# Swaps in a minibinder against an Aeromonas HEAT repeat protein

The target is a HEAT repeat domain-containing protein from Aeromonas.

Target sequence: MMSDWRSESSRAVLREMLKDPDVDPELVVHAASSPYPSLRNGAALSSQASVDVLVELAWDKDPMVRRSVASNPCCPPDKLRGLAKEEMIEIRLAVAGNPNTPCDALLQLAFMDARKPVAKEAQYKLLAKSQAYWDSQDEDELSLDEVTSKLGGQSLRSHLHRAGMDAVIAKIDR

Starting binder sequence: SEELRRRHARILARALELLGEIARLAAENGLPSDSPDEDDDAETRATKREYRRVSKELQKLIVQLMKMDAANQ

A model of the two together, with the target as the first chain:
């Protein structure tokens, strides 16, 4: 009876507990180590997931768990850079929508991703960024006019203009 | 230790009671989520509070059991 922590009904209760924004962080750590993907998924989505939990789950064998990590706003920027290169479109889409995605990864998704839904989501997120966001970007790493292979041999200004995003150009040029 | 096994059994029995209580609350009220909703009537709000209270107690017991199991490895 009591070994039933591993029963489907016990797992269902644990999954619901993991959705609680005030869930015990130690329960999240336990769920992250579970052999059941549904529990690891709940840990990856939790606002109580530590950086260490998210770093571990970013390498999870189950792509749905990795998608959930990509959706978590606490996911570290370096992990989001890696997740932005995932084969699965749903993971790249989650990265594009993540507020913690670093600017360079978001620009890659916006202008170099082969899938329109991913590119459009990233472009939408870039359009929504505040002046303070653009002011905080390192000027040595953000150049409107530098031509690089990372942007397909075109400048950032060219990509932004072609996408109808001159408002972003104006914020960077300020 | 037999004392440690008895303590573990008591905590486990309490956790099973709370699992049953959560299942009953969910079945009677259809509450997969305990999130507050401004449109909830008073009965629904009371049920959500009880579900949240039971859930919090159960979480503490689960963590305690996990710590005891780890210490025995």
């Amino acid at each position: 009876m009591m070994s039933d922590w591993r029963s489907e009904s016990s797992r269902a209760v644990l999954r619901e507990m993991l959705k609680d924004p005030d869930v015990d962080p130690e329960l999240v750590v336990h769920a992250a180590s579970s052999p059941y993907p549904s529990l690891r998924n709940g840990a990856a989505l939790s606002s109580q997931a530590s950086v260490d939990v998210l770093v571990e789950l970013a390498w999870d064998k189950d792509p749905m768990v990795r998608r959930s990590v990509a959706s978590n706003p606490c996911c570290p920027p370096d992990k989001l850079r890696g997740l932005a290169k995932e084969e699965m479109i749903e993971i790249r889409l989650a990265v594009a929508g993540n507020p913690n995605t670093p600017c360079d990864a978001l620009l890659q998704l916006a202008f170099m991703d082969a899938r329109k839904p991913v590119a459009k989501e990233a472009q939408y997120k870039l359009l929504a960024k505040s002046q303070a966001y653009w002011d905080s970007q390192d000027e040595d790493e953000l150049s409107l006019d530098e031509v690089t292979s990372k942007l397909g041999g075109q400048s950032l200004r060219s990509h932004l203009h072609r996408a109808g995003m001159d408002a972003v150009i104006a914020k960077i040029d300020r | 230790s037999e004392e440690l096994r008895r303590r573990h059994a008591r905590i486990l029995a309490r956790a099973l009671e709370l699992l049953g209580e959560i299942a009953r609350l969910a079945a009677e009220n259809g509450l997969p989520s305990d999130s507050p909703d401004e449109d909830d009537d008073a009965e629904t709000r009371a049920t959500k509070r009880e579900y949240r209270r039971v859930s919090k107690e159960l979480q503490k017991l689960i963590v305690q059991l996990m710590k005891m199991d780890a210490a025995n490895q």

All structures and changes in binding described here are predicted by computation, not measured.

## 1. What does the binder swap Lys56Ile do?

Prediction: The modelled interface is essentially unchanged. Lys56, in the binder's second helix, donates a hydrogen bond to the backbone of target Asp22. Isoleucine's side chain cannot do so and finds no lasting contact, which suggests that this bond contributes little. The starting design remains the parent, the best design so far and the basis for the next mutant.

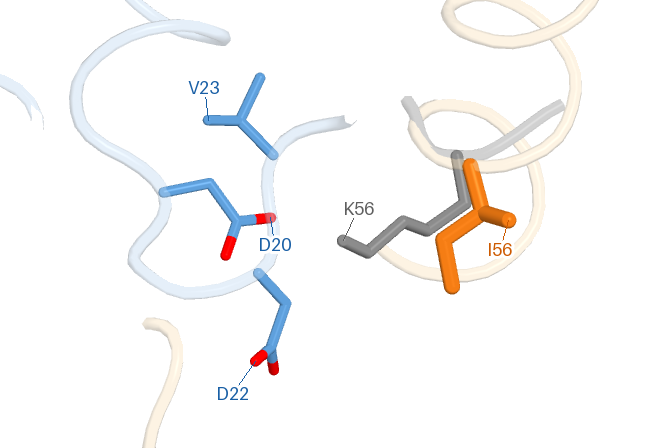
Lys56Ile near target Asp20, Asp22 and Val23, with the old side chain in gray, the new one in orange and target residues in blue. Here and below, any dashes link polar atoms that lie close in one sampled model; a bond that most other predictions lack is treated as absent in the text.

## 2. How does the mutant His8Tyr/Val63Ile fare?

Prediction: The modelled interface improves greatly, and this mutant becomes the parent. In the first helix, His8 has no stable partner, whereas the longer tyrosine hydrogen-bonds to target Trp5. In the second, Ile63 rests against target Asp24, Glu26 and Leu27 as valine does, perhaps more snugly with its extra carbon.

The binder also repositions: its Leu16 reaches target Trp5, its Ile62 meets target Leu14, and its Asp69 forms a salt bridge with target Arg6. This mutant alone cannot divide the credit between the swaps.

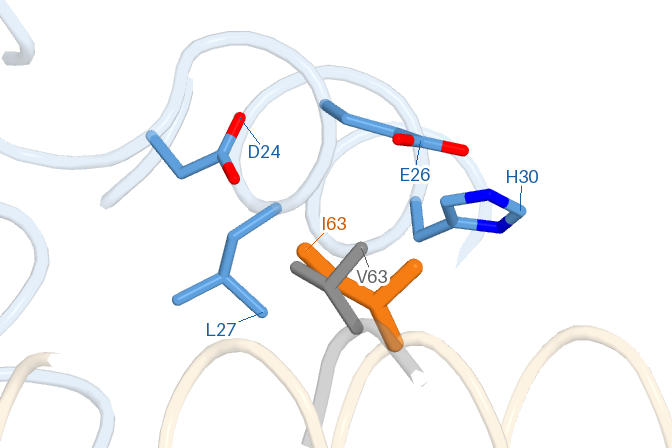
Val63Ile beside target Asp24, Glu26, Leu27 and His30.

## 3. What happens with Ala13Asn/Lys67Asp?

Prediction: The modelled interface deteriorates, so the parent stays. Position 13, in the first helix, has no regular target contact with either side chain. Lys67, in the second, forms a salt bridge with target Glu26 and leans on target His30. Aspartate hydrogen-bonds to that histidine but puts a negative charge beside the glutamate. Trading attraction for repulsion is the likely cost, though Asn13 may contribute.

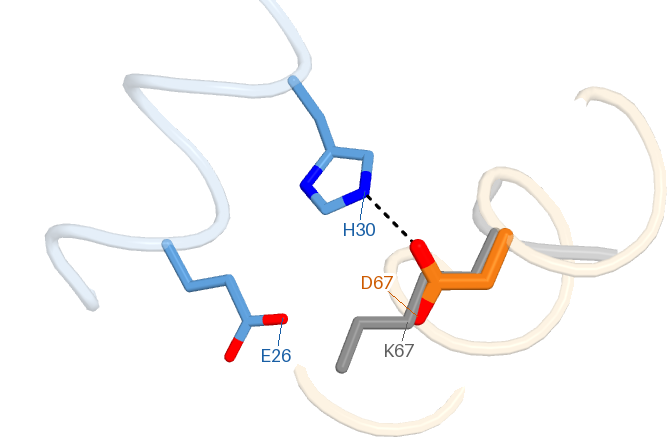
Lys67Asp beside target Glu26 and His30.

## 4. What is the effect of Leu19Met/Gln59Leu/Asp69Glu?

Prediction: The modelled interface deteriorates sharply, and the swaps are dropped. No reliable binding arrangement emerges, so only the old contacts can be described. Leu19, in the first helix, sits against target Trp5, Ser10 and Val13. In the second, Gln59 lies along target Met17, Val23 and Leu27 and hydrogen-bonds to the backbone of target Asp24, while Asp69 pairs with target Arg6.

Methionine stays nonpolar and glutamate stays negative, but leucine loses glutamine's hydrogen-bonding amide. That makes Gln59Leu a suspect, without clearing the others.

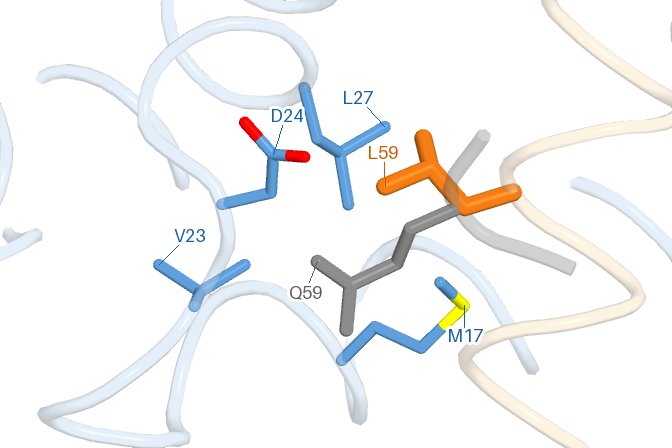
Gln59Leu among target Met17, Val23, Asp24 and Leu27.

## 5. Where does Leu16Ile/Leu31His/Met68Ile lead?

Prediction: The modelled interface improves, and all three swaps are carried forward. In the first helix, position 16 moves from target Ser3 and Trp5 to target Asp4. In the loop, His31 gives up leucine's contact with target Glu16. Position 68, in the second helix, has no consistent partner before or after.

Elsewhere, binder Tyr8 gains a hydrogen bond to target Arg6, and binder Asp34 no longer sits near the like-charged target Asp20. These changes may outweigh a lost salt bridge between binder Arg52 and target Asp22, but no single swap can claim the gain.

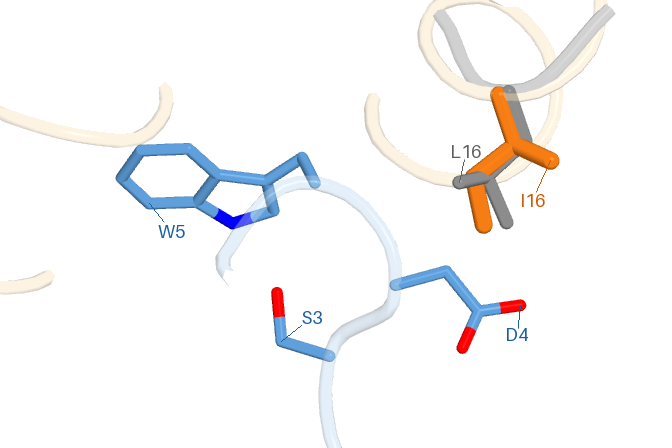
Leu16Ile near target Ser3, Asp4 and Trp5.

## 6. How does the binder respond to Leu19Gln/Leu65Tyr/Met66Leu?

Prediction: A large deterioration of the modelled interface leaves the parent in place. All three original side chains touch target Trp5, and none of their replacements does. Polar Gln19 keeps only target Val13. In the second helix, bulky Tyr65 finds no lasting partner, and Leu66 holds target His30 but loses target Leu27.

The binder shifts, its Leu12 leaves Trp5, and its Tyr8 loses both hydrogen bonds. Dismantling the nonpolar cluster around the tryptophan probably explains the result.

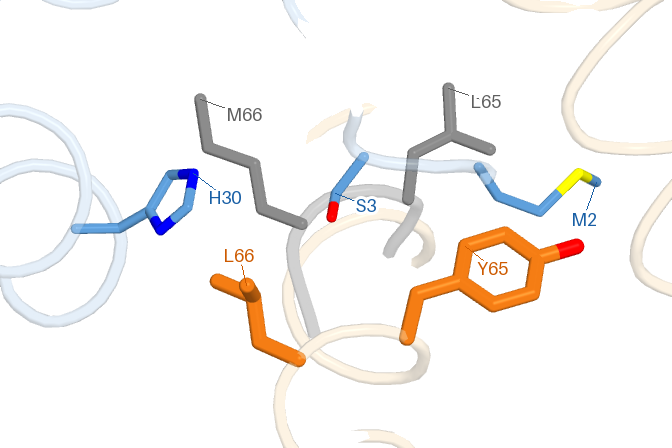
Met66Leu and Leu65Tyr with target Met2, Ser3 and His30, the old binder superimposed on the new pose.

## 7. What does Gln59Leu do alone?

Prediction: The modelled interface deteriorates severely, with no dependable placement of the binder, and the swap is rejected. Leucine might seem suited to target Met17, Val23 and Leu27, but it branches earlier than glutamine and cannot hydrogen-bond to the backbone of target Asp24. The site appears to need glutamine's reach, its polar tip or both. This swap could account for mutant 4 by itself.

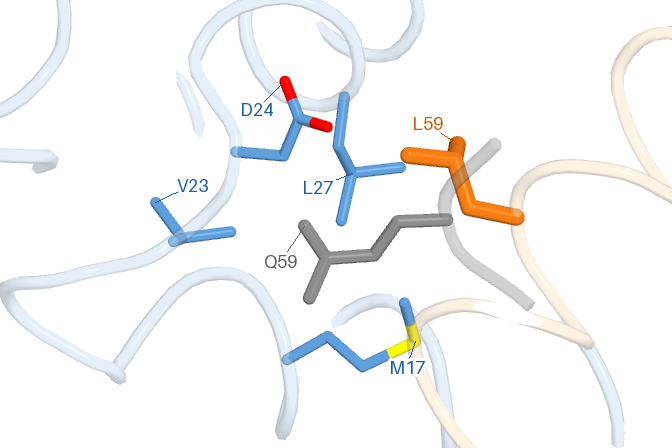
Gln59Leu with target Met17, Val23, Asp24 and Leu27.

## 8. What comes of Leu19Ala/Lys67Asn/Asp69Ser?

Prediction: The modelled interface deteriorates greatly, and the parent is kept. Ala19 only grazes target Val13, abandoning target Trp5 and Ser10. Neutral Asn67 hydrogen-bonds to target His30 but loses the salt bridge to target Glu26, and Ser69 loses the one to target Arg6.

Binder Tyr8 also sheds its hydrogen bonds, and binder Ile16 leaves target Asp4. A new contact between binder Ile62 and target Met17 seems poor compensation, though the separate losses cannot be ranked.

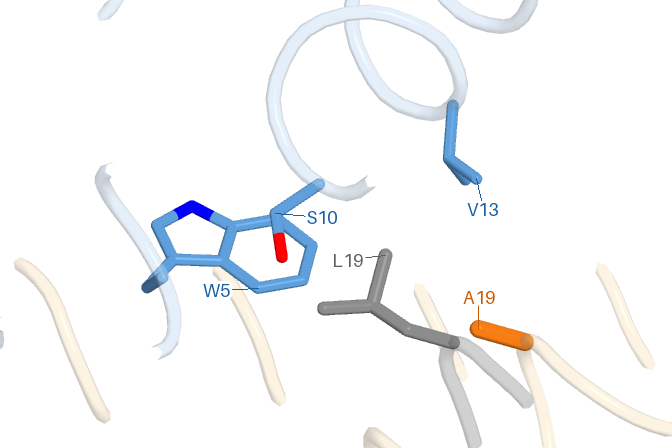
Leu19Ala beside target Trp5, Ser10 and Val13.

## 9. What if Ile63Val restores the starting residue?

Prediction: The modelled interface deteriorates by a wide margin, so isoleucine stays. Ile63 touches target Asp24, Glu26 and Leu27, while valine, one carbon smaller, now reaches only Glu26. That carbon probably completes the nonpolar packing against Leu27. This isolated swap suggests that Ile63 contributes to the gain in mutant 2, although the surrounding sequence has since changed.

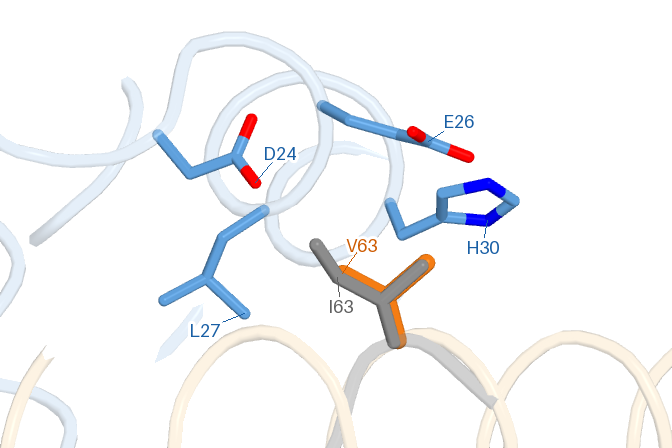
Ile63Val beside target Asp24, Glu26, Leu27 and His30.

## 10. How does Ile16Leu/Leu19Ile/Ile63Ala turn out?

Prediction: The modelled interface deteriorates steeply, and nothing is carried forward. The binder has no trustworthy pose from which to read new contacts. The first two swaps move a side-chain branch at positions facing target Asp4 (position 16) and target Trp5, Ser10 and Val13 (position 19). Alanine removes most of the side chain facing target Glu26 and Leu27. Since even valine is costly there, Ile63Ala is a plausible cause, though the others may add to it.

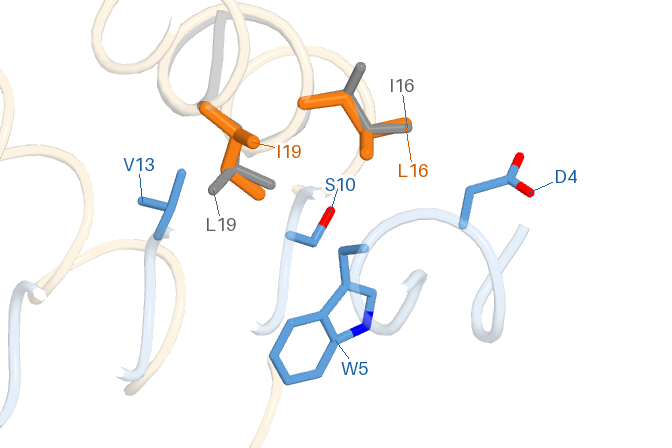
Leu19Ile and Ile16Leu near target Asp4, Trp5, Ser10 and Val13.

## 11. What follows from Leu12Ala?

Prediction: The modelled interface deteriorates, and leucine is retained. Leu12, in the first helix, presses against target Trp5, whereas alanine merely brushes target Met2. The binder shifts, and its Tyr8 exchanges hydrogen bonds to target Trp5 and Arg6 for one to target Ser10. Binder Ile16 moves from target Asp4 to Val13, and binder Leu19 picks up target Glu16. Leucine's bulk seems to help hold the helix against the tryptophan.

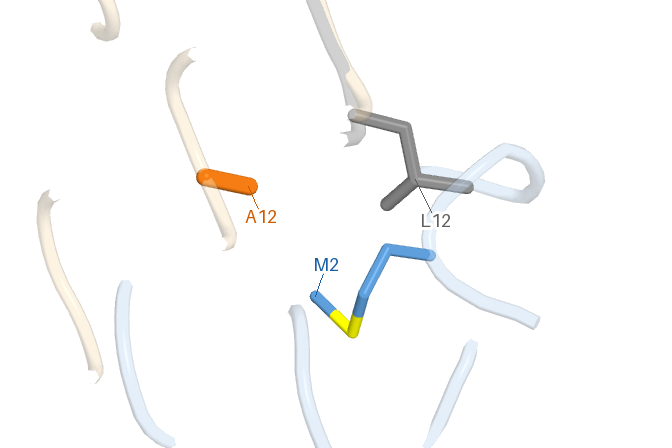
Leu12Ala near target Met2, the old binder superimposed on the new pose.

## 12. What difference does Ala13Pro make?

Prediction: The modelled interface improves, making this mutant the parent. Neither residue has a lasting target contact, so the effect looks indirect. Along the same helix, Ile16 gains target Trp5, Leu19 gains target Leu14, and Ile22 gains target Met17. Binder Ile63 meanwhile lets go of target Asp24.

Proline lacks a backbone amide hydrogen and usually disrupts helices. Here a small bend might bring neighbouring side chains closer to the target, but the contacts do not establish that.

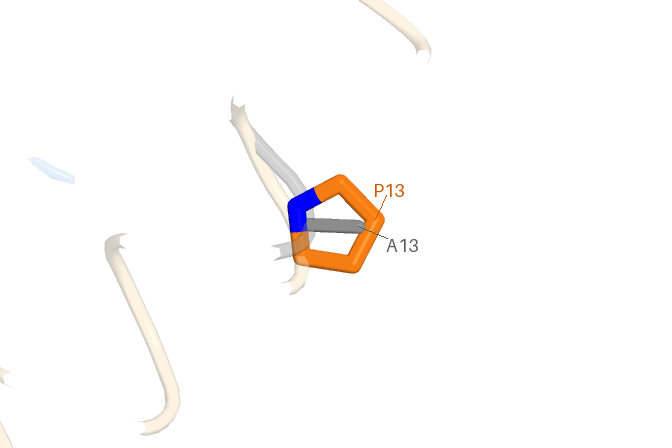
Ala13Pro, with no target residue close enough to be drawn.

## 13. How does Ile16Leu/Asp39Glu compare with the parent?

Prediction: The modelled interface holds about level, and the parent stands. Leu16 keeps isoleucine's contacts with target Asp4 and Trp5 while exchanging target Met2 for Ser3. Loop position 39 stays acidic and without a regular partner. Binder His31 gains a hydrogen bond to target Asp20, with no evident net benefit.

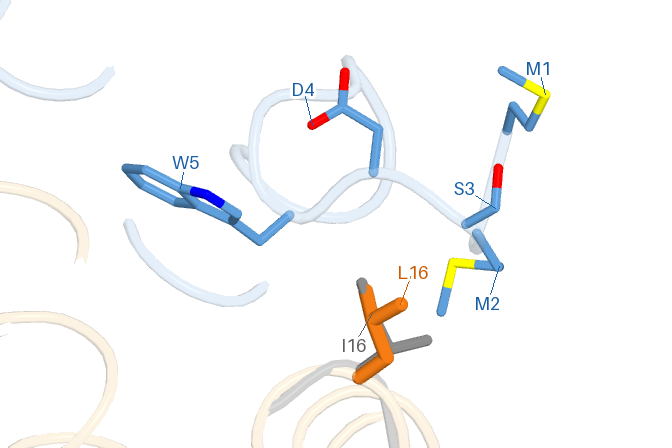
Ile16Leu beside target Met1, Met2, Ser3, Asp4 and Trp5.

## 14. What about Ile16Leu by itself?

Prediction: There is little change in the modelled interface, and Ile16 is kept. Leucine loses target Met2 but still touches target Asp4 and Trp5. Either branching pattern apparently fits this position, which hints that the gain in mutant 5 owes more to its other swaps.

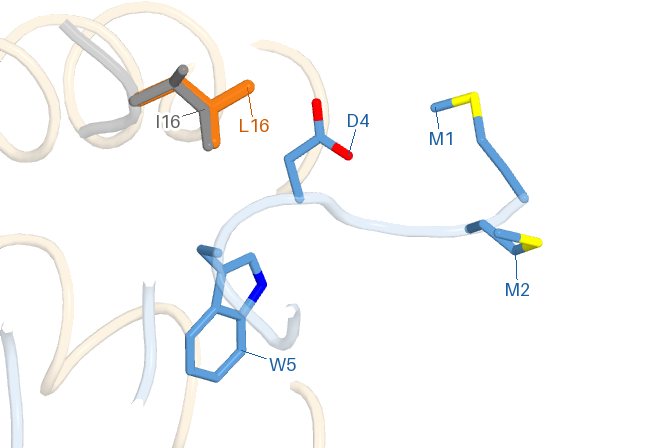
Ile16Leu beside target Met1, Met2, Asp4 and Trp5.

## 15. What is the result of Ala15Val?

Prediction: The modelled interface deteriorates, and the swap is discarded. Ala15, in the first helix, has no stable target contact, and valine only skims target Trp5. Binder Ile16 gains target Ser3, but binder Leu19 loses target Leu14, binder Ile22 loses target Met17, and binder Ser33 loses its hydrogen bond to target Asp20. Valine is bulkier and less suited to helices than alanine, so it may disturb how this helix lies.

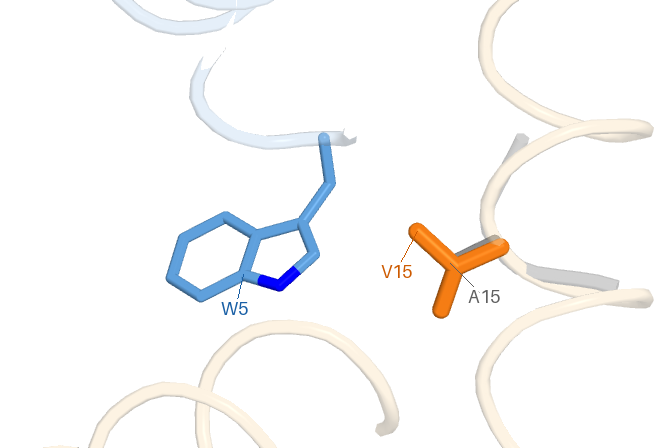
Ala15Val next to target Trp5.

## 16. What does Glu2Arg/Ile16Leu/Ile62Ala bring?

Prediction: The modelled interface stays roughly even, so the parent remains. Position 2, early in the first helix, has no lasting target contact with either charge. Ile62, in the second helix, nestles against target Trp5, Leu14 and Leu27, which alanine only just reaches.

The binder settles differently, with Leu16 on target Val13. Binder Leu12 and Leu19 leave Trp5, while binder Tyr8 lies against it instead of hydrogen-bonding, and both touches and hydrogen-bonds to target Ser10. The rearrangement may offset the lost bulk, so this does not show that Ile62 is dispensable.

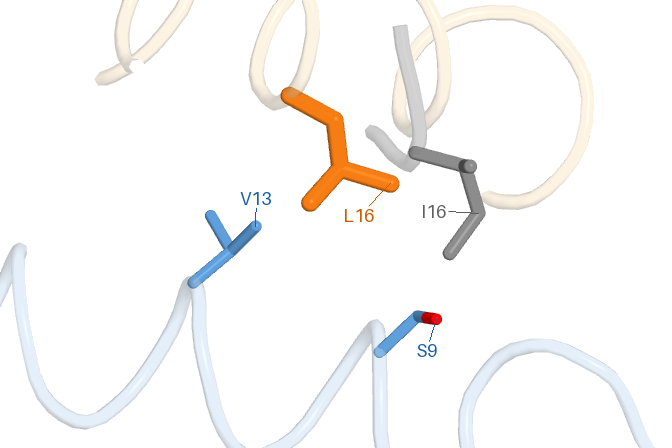
Ile16Leu near target Ser9 and Val13, the old binder superimposed on the new pose.

## Which design comes out best?

Mutant 12 is the best overall, carrying His8Tyr/Ala13Pro/Leu16Ile/Leu31His/Val63Ile/Met68Ile. Its modelled interface is predicted with confidence and improves greatly on that of the starting design.

Final binder sequence: SEELRRRYARILPRAIELLGEIARLAAENGHPSDSPDEDDDAETRATKREYRRVSKELQKLIIQLMKIDAANQ

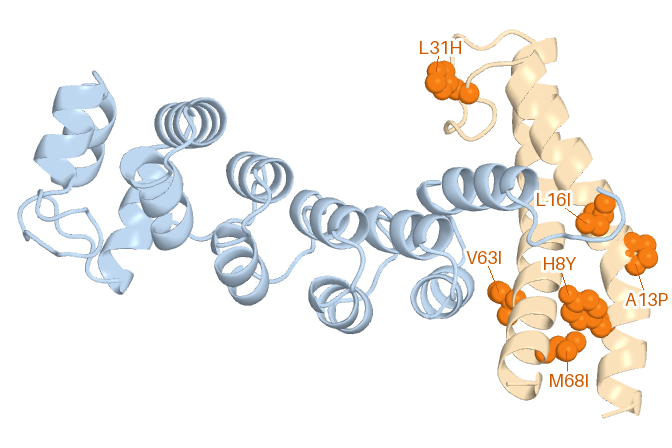
The final complex, with the target in pale blue, the binder in pale orange and side chains that differ from the start as orange spheres.

## What does this target want from a binder?

The predictions favor nonpolar packing around target Trp5, supplied by binder Leu12, Ile16, Leu19, Ile62, Leu65 and Met66, with a hydrogen bond from binder Tyr8. Binder Leu19, Ile22 and Leu58 extend this surface over target Val13, Leu14 and Met17. Position 16 accepts leucine or isoleucine.

The clearest single-swap evidence favors binder Gln59, which combines packing with a hydrogen bond to the backbone of target Asp24, and binder Ile63 against target Glu26 and Leu27. Proline at binder position 13 also helps, apparently indirectly. Combined swaps give weaker support for a positive charge at binder position 67, facing target Glu26, and an aspartate at 69, facing target Arg6.

The predictions disfavor leucine at binder position 59, smaller side chains at 12 or 63, and valine at 15. They also caution, from combined swaps only, against an acid at 67 and a small or polar residue at 19.